# Minibinder variants against a bacterial cyclic nucleotide-binding protein

Target, a bacterial cyclic nucleotide-binding protein: MKQSIEALQGTAAFAGISEDALRFLLERSHVITVPRGHVFFRERDHGDTLFLLEEGAVEIFKTRDGIRRDVGALSEGDCFGEMALLSITDRSATVMATEPCVCLELSNRALFALYERDVGQFALVVMNLGREVCRRLRDLNEVLLSQAVAQAYAGLGEDAPPIPQGPIDAS

Starting binder: DSEEDALKLLRKINFKKLSPEEKVHLIIYMVVAIAVSPDAYDELKELIDSGASPSEIIDYARDTFEENGVDLDDLFY

Structure prediction before any mutation:
């Protein structure tokens, strides 16, 4: 219990969340342990829970036109399935364990119960997720900009200056 | 930053009539809109100050980030 609380407070989703609020959520959550290769959910599955990855790693992918497109990977401290907070219960990607995992599974109902207990703590959790969305927006924009710059340089031909590769973003 | 700006605006909104889901939509959509549009904070503030309904604020914020090319399916897993 204490170890799980300290680990949760160190994650992006629960940064700054009080110990009392975390205990409240833990009492309304489930710890699951799964082996490598476990599929937490598939794209278009129905689900109203989110997962916090306490141990292990997962990969995330989507399928478009029959082709698997890797979206990313998550590790200890990351969460997934958070669309459930928006009451969007169709999963937007497939999430699969790439090693044995220990996860905290939390329903949107438990998060909304926190709202009734402590609206300030509920708001902090949602703002932490908003912060993560902003981070993901920055990462996506950097990829799209790099691709656009590469395409522009290819269109200019042999006279184009060298394309900067992989700028470092400290944020 | 966009999070602090969203909090400033949220303090102006009467949350009593909103479902928890609507509160999440307000918070997330306002944060995203403010992050991608330089005019969003002032426009949202004017909407709120003029007495716009929560659904009007959510719709504005969603329209704003969608017009800037953001799809929520790309941001959440």
């Amino acid at each position: 219990m204490k170890q799980s609380i300290e680990a949760l407070q160190g994650t992006a989703a629960f940064a700054g969340i009080s110990e009392d609020a975390l205990r409240f959520l833990l009492e309304r959550s489930h710890v699951i342990t799964v082996p490598r290769g476990h599929v937490f959910f598939r794209e278009r599955d129905h689900g109203d829970t989110l997962f916090l990855l306490e141990e292990g790693a997962v990969e995330i992918f989507k399928t478009r036109d029959g082709i698997r497109r890797d979206v990313g990977a998550l590790s200890e401290g990351d969460c997934f399935g958070e669309m459930a907070l928006l009451s969007i219960t169709d999963r937007s990607a497939t999430v699969m364990a790439t090693e044995p995992c220990v996860c905290l599974e939390l329903s949107n109902r438990a998060l909304f119960a926190l709202y009734e207990r402590d609206v300030g703590q509920f708001a902090l959790v949602v703002m932490n997720l908003g912060r993560e969305v902003c981070r993901r927006l920055r990462d996506l924009n950097e990829v799209l900009l790099s691709q656009a710059v590469a395409q522009a340089y290819a269109g200019l031909g042999e006279d184009a200056p060298p394309i900067p590769q992989g700028p470092i973003d400290a944020s | 930053d966009s999070e602090e700006d969203a909090l400033k605006l949220l303090r102006k909104i009467n949350f009593k009539k909103l479902s928890p889901e609507e509160k999440v939509h307000l918070i997330i959509y306002m944060v995203v809109a403010i992050a991608v549009s330089p005019d969003a904070y002032d426009e949202l503030k004017e909407l709120i100050d003029s007495g716009a309904s929560p659904s009007e604020i959510i719709d504005y914020a969603r329209d704003t980030f969608e017009e800037n090319g953001v799809d929520l399916d790309d941001l959440f897993y």

All structures and binding effects described here are computed, and none has been measured.

## 1. Binder positions 7, 27 and 76

Introducing L7→S + I27→S + F76→I gives no clear shift in predicted binding, so the starting design remains the template. The serines, in helices 1 and 2, barely reach target M127, which both larger side chains touched. In the binder's C-terminal tail, I76 keeps target E82, M83 and V133 but loses L86 and a backbone hydrogen bond to S92. A new salt bridge from binder D74 to target R69 may partly compensate.

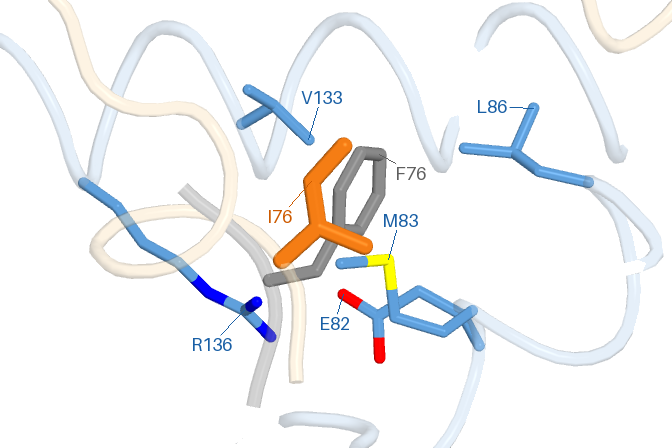
F76→I beside target E82, M83, L86 and V133, with the old side chain gray, the new one orange and target residues blue. Only one of the repeated predictions is pictured each time, with dashes for its possible hydrogen bonds; the text goes by what most predictions agree on, which may be fewer bonds.

## 2. Binder positions 73, 76 and 77

Relative to the template, D73→I + F76→Q + Y77→G is predicted to bind worse and is dropped. The variant cannot be placed reliably on the target. In the template, binder D73 hydrogen-bonds through its backbone to target K62, F76 lies against target M83, L86 and V133, and Y77 against target I60, V71 and L74. Removing both rings plausibly deprives the tail of its hydrophobic anchors.

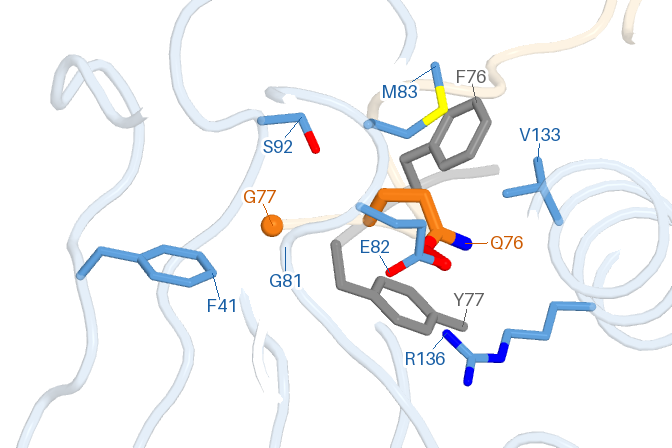
Y77→G and F76→Q near target G81, E82, M83 and V133.

## 3. Binder positions 6, 21, 24 and 25

With A6→M + E21→H + V24→Y + H25→V, predicted binding is on par with the template, which is retained. Binder M6 reaches target M127, and H21 hydrogen-bonds to the target L86 backbone, a bond that V25 no longer makes. Binder Y24 exchanges target F112 and F122 for L111 and L129. These trades appear to balance.

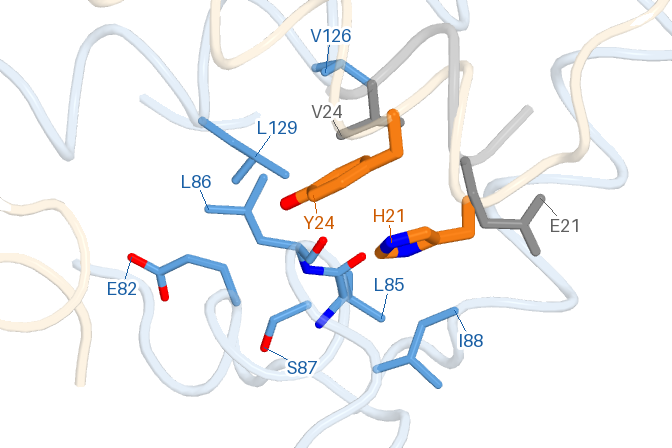
V24→Y and E21→H among target L85, L86, S87 and L129.

## 4. Binder positions 3, 74 and 75

The E3→K + D74→N + L75→Q variant is predicted to bind less strongly than the template and is set aside. Its placement is uncertain, leaving only the old contacts as a guide. Binder E3 and D74 form salt bridges with target R131 and K62, respectively, and binder L75 rests against target V133, R136 and L137. The edits remove both acids and make a hydrophobic contact polar, any of which could be costly.

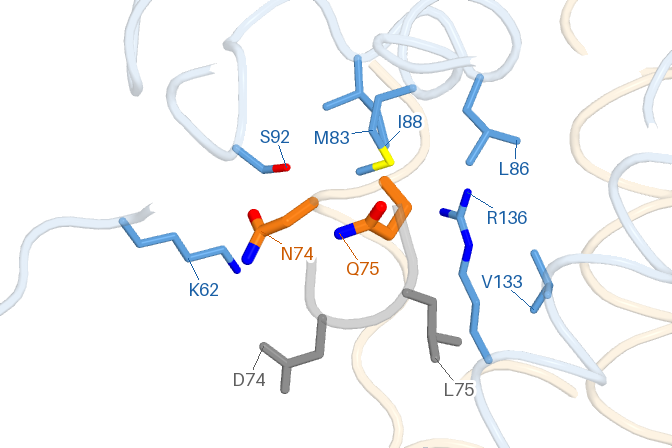
L75→Q and D74→N, laid onto the earlier design's pose, near target K62, V133 and R136.

## 5. Binder positions 2, 3 and 76

Carrying S2→E + E3→F + F76→M, the binder is predicted to be far stronger and becomes the template. Binder E2 forms a salt bridge with target R138 and touches C134, which serine scarcely reached. Binder F3 gives up the bridge to target R131 but still lies against it and M127, a suitable setting for an aromatic ring. Flexible M76 keeps the phenylalanine's neighbors, target E82, M83, L86 and V133. The gain cannot be assigned to one edit.

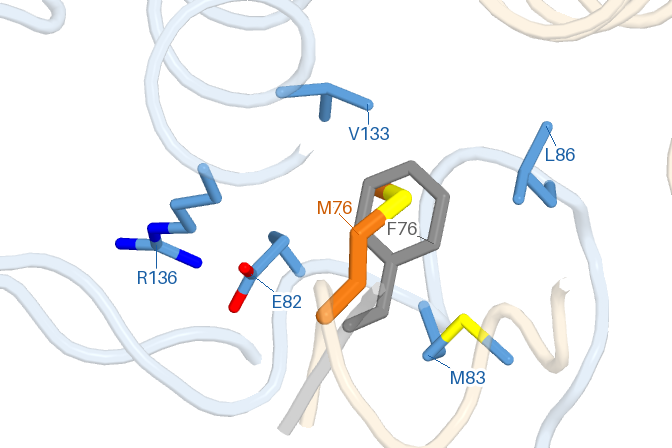
F76→M among target E82, M83, L86 and V133.

## 6. Binder positions 24 and 70

Introducing V24→H + V70→I brings a large decline in predicted binding, and neither edit is kept. No dependable bound structure emerges. Binder V24 sits among target L85, L86, F122 and V126, whereas V70 only grazes target L137. Since tyrosine was tolerated at binder position 24, histidine's polarity in this hydrophobic site is a likelier problem than its size, although I70 may also contribute.

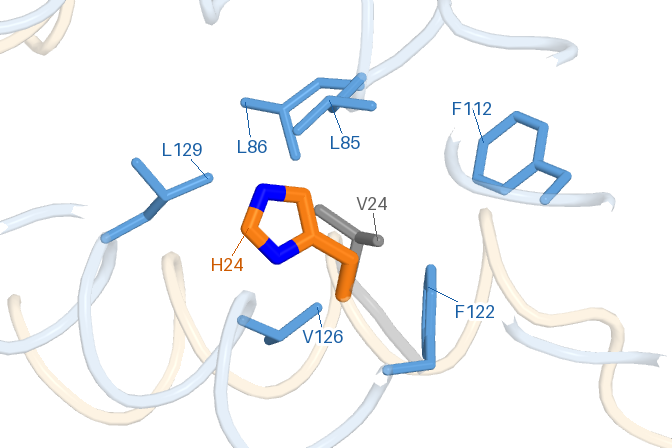
V24→H amid target L85, L86, F122 and V126.

## 7. Binder positions 2, 3 and 28

Against the template, E2→M + F3→N + I28→V is expected to bind far worse and is discarded. Binder M2 cannot form the salt bridge to target R138, and N3 keeps target R131 but loses M127. In helix 2, the shorter V28 no longer reaches target L129. The combined loss of charge pairing and hydrophobic contact probably accounts for the decline.

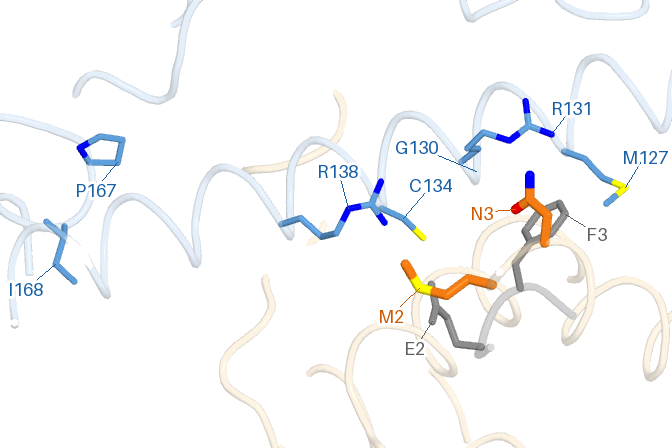
F3→N and E2→M near target M127, R131, C134 and R138.

## 8. Binder positions 22 and 77

E22→T + Y77→I is predicted to make a poorer binder, so the template stands. Binder position 22 has no persistent target contact either way, which points to the tail. Binder I77 keeps target I60 but leaves V71 and L74 for F41, F80 and A93, and gains a backbone hydrogen bond to E82. A branched side chain may fill this site less well than a flat ring.

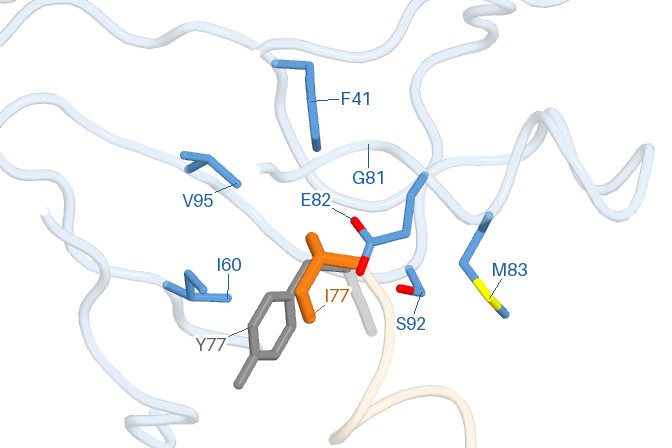
Y77→I near target F41, I60 and E82.

## 9. Binder positions 2 and 3

The E2→K + F3→Y variant is computed to bind about as strongly as the template and is not adopted. Binder K2 loses target C134 and the salt bridge to R138. Binder Y3 preserves the contacts with target M127 and R131, adds G130 and hydrogen-bonds to the M127 backbone. Either the bridge matters little or the tyrosine offsets its loss.

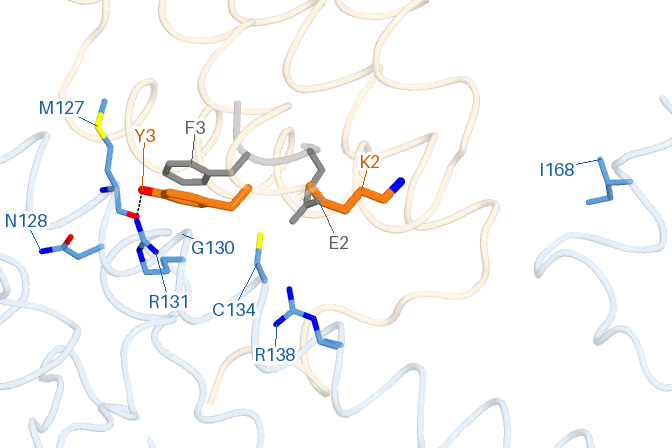
F3→Y and E2→K near target M127, G130, R131 and R138.

## 10. Binder positions 7, 21, 31 and 77

Carrying L7→H + E21→R + V31→L + Y77→F, the binder is expected to be stronger, and this variant becomes the template. Binder H7 keeps target M127, R21 adds a hydrogen bond to target S87, and L31 shifts from target C134 to M127 and G130. Binder F77 stays against target I60 and V71 while its backbone hydrogen-bonds to that of target G81, E82 and M83. Losing the hydroxyl may let the tail seat better, but the edit is not tested alone.

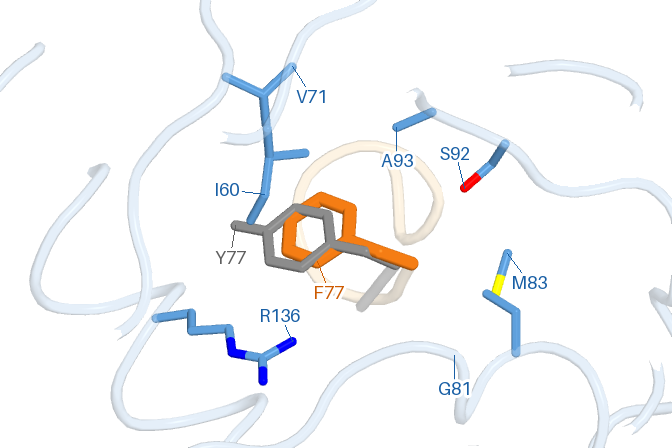
Y77→F beside target I60, V71, G81 and M83.

## 11. Binder positions 25 and 35

Introducing H25→K + A35→E improves predicted binding, and both edits are carried forward. Binder K25 touches target L86 as histidine did. Further along helix 2, E35 retains alanine's contact with target C134 and extends to R138, forming a salt bridge. That pairing is a plausible source of the gain, as are new contacts from binder K23 to target V119 and F122.

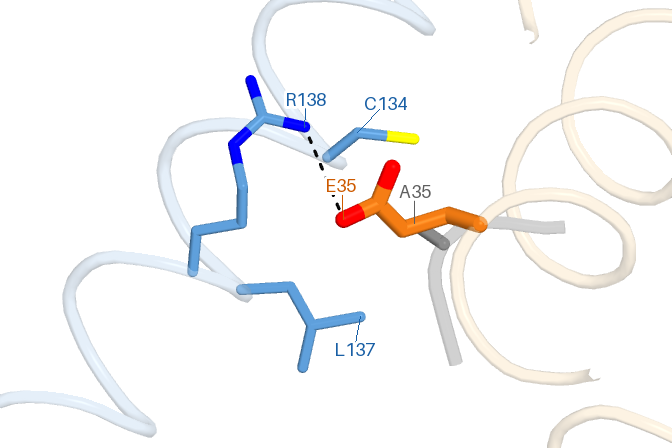
A35→E beside target C134, L137 and R138.

## 12. Binder positions 7, 27, 31 and 70

Compared with the template, H7→F + I27→W + L31→Y + V70→L is predicted to bind far worse and is rejected. Binder positions 7, 27 and 31 all lose contact with target M127, as does the unedited binder L10, while binder L70 still touches target L137. The salt bridge from binder E2 to target R138 also disappears. Together, the bulky rings may keep the binder's helices from closing around the methionine.

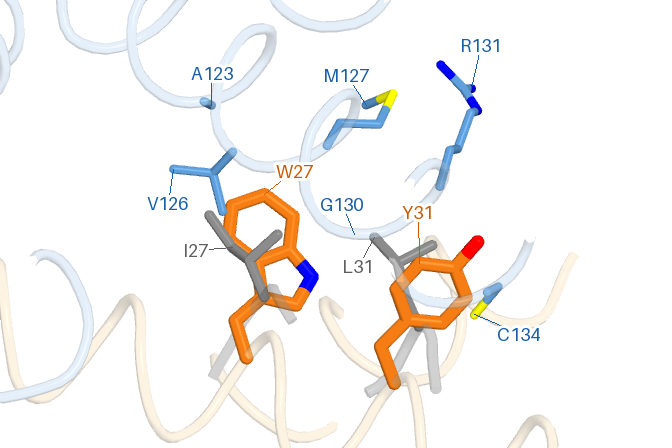
L31→Y and I27→W near target V126, M127, G130 and C134.

## 13. Binder positions 3 and 25

F3→W + K25→M is level with the template in predicted binding and is not taken forward. Binder W3 keeps target M127 and R131 and adds L124, while M25 touches target L86 as lysine did. Some helix 2 contacts lapse, including that of binder P20 with target Y115. The larger ring seems to fit without a net benefit.

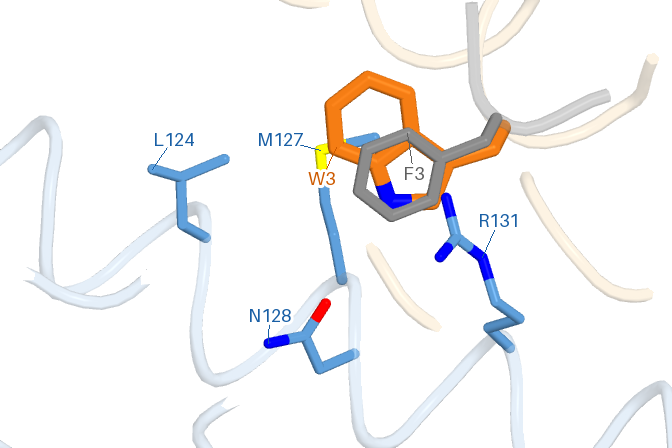
F3→W beside target L124, M127 and R131.

## 14. Binder positions 21 and 35

The R21→K + E35→Q variant is expected to bind more weakly, leaving the template unchanged. In the template, binder R21 hydrogen-bonds to the backbone of target A84, L85 and S87. Lysine lacks the broad guanidinium group and merely touches target S87. Binder Q35 reduces the salt bridge with target R138 to a hydrogen bond. Both edits are conservative, yet each gives up a specific polar interaction.

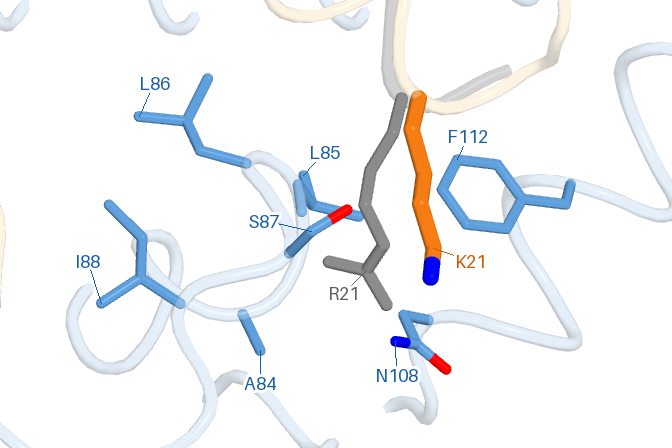
R21→K near target A84, L85, L86 and S87.

## 15. Binder positions 3 and 10

Carrying F3→Q + L10→Q, the binder is predicted to be weaker than the template, and the edits are dropped. Both helix 1 residues lie against target M127 in the template. Binder Q3 retains only target R131, and Q10 hardly reaches the methionine. Polar amides appear to be poor replacements for this hydrophobic cover.

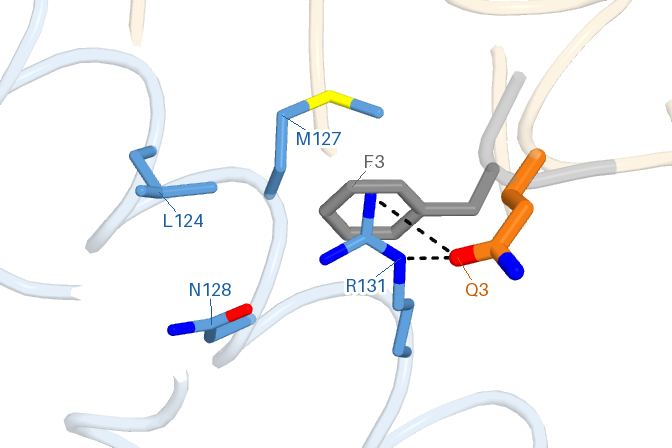
F3→Q near target M127 and R131.

## 16. Binder positions 7, 36 and 65

Introducing H7→R + V36→A + F65→I improves predicted binding and yields a new template. Binder R7 keeps target M127, A36 largely withdraws from target L137, and position 65 in helix 4 stays off the interface. These contacts do not explain the gain. The effect may be indirect, since binder I28 now reaches target L86 and L129, and binder V32 reaches target V133.

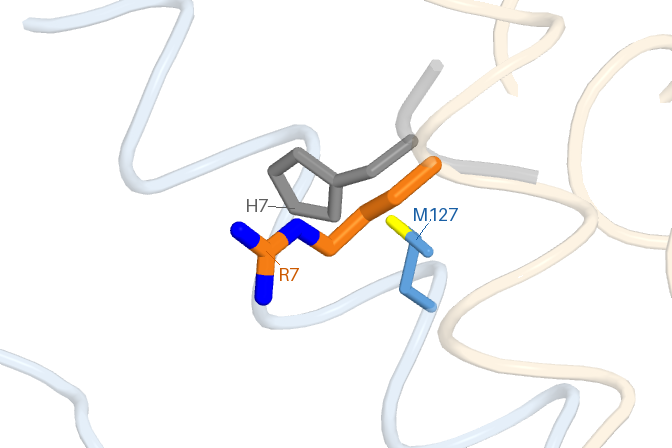
H7→R beside target M127.

## 17. Binder positions 3, 24 and 29

Relative to the template, F3→I + V24→W + Y29→F is predicted to bind far worse and is not kept. Binder I3 loses target M127, and F29 barely reaches target L86, which tyrosine touched. Binder W24 trades target F122 for E82 and L129, while binder I28 loses target L129 and binder F77 loses its backbone bond to target G81. Tryptophan may crowd its neighbors, though the other edits could share the cost.

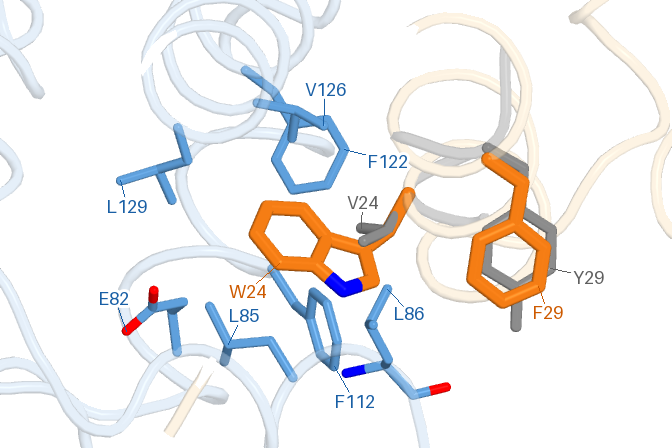
V24→W and Y29→F near target E82, L86, F122 and L129.

## Final design

The best design is variant 16, which accumulates the edits of variants 5, 10, 11 and 16. It is predicted to bind far better than the starting design, with a confidently modeled interface.

Final binder: DEFEDARKLLRKINFKKLSPREKVKLIIYMLVAIEASPDAYDELKELIDSGASPSEIIDYARDTIEENGVDLDDLMF

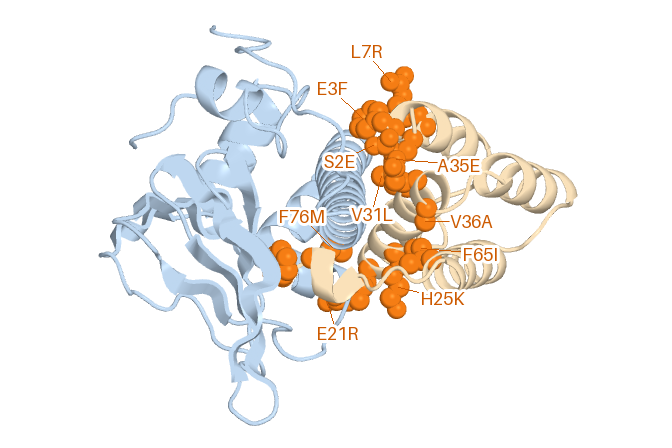
The final complex, with the target pale blue, the binder pale orange and side chains that differ from the start as orange spheres.

## What the predictions favor

Because edits come in groups, preferences at single positions are inferences. The predictions favor hydrophobic cover around target M127, supplied by an aromatic residue at binder position 3 (F, Y or W) together with L10, I27 and L31. Binder position 7 is more permissive. Binder V24 and I28 suit the hydrophobic patch around target L86 and V126.

In the binder's tail, the preferred pattern is leucine at 75, methionine at 76 and an aromatic ring at 77, which lies against target I60 and V71 while the backbone pairs with target G81 to M83.

The favored polar contacts are binder R21 against the target backbone around L85, binder D74 facing target K62 and R69, and binder E35 facing target R138, with E2 a less essential partner.

The changes to avoid are those that accompany predicted losses: N, Q, K or I at binder position 3, H or W at 24, simultaneous bulky rings at 7, 27 and 31, glutamine at 75 or 76, G or I at 77, and the joint replacement of R21 and E35.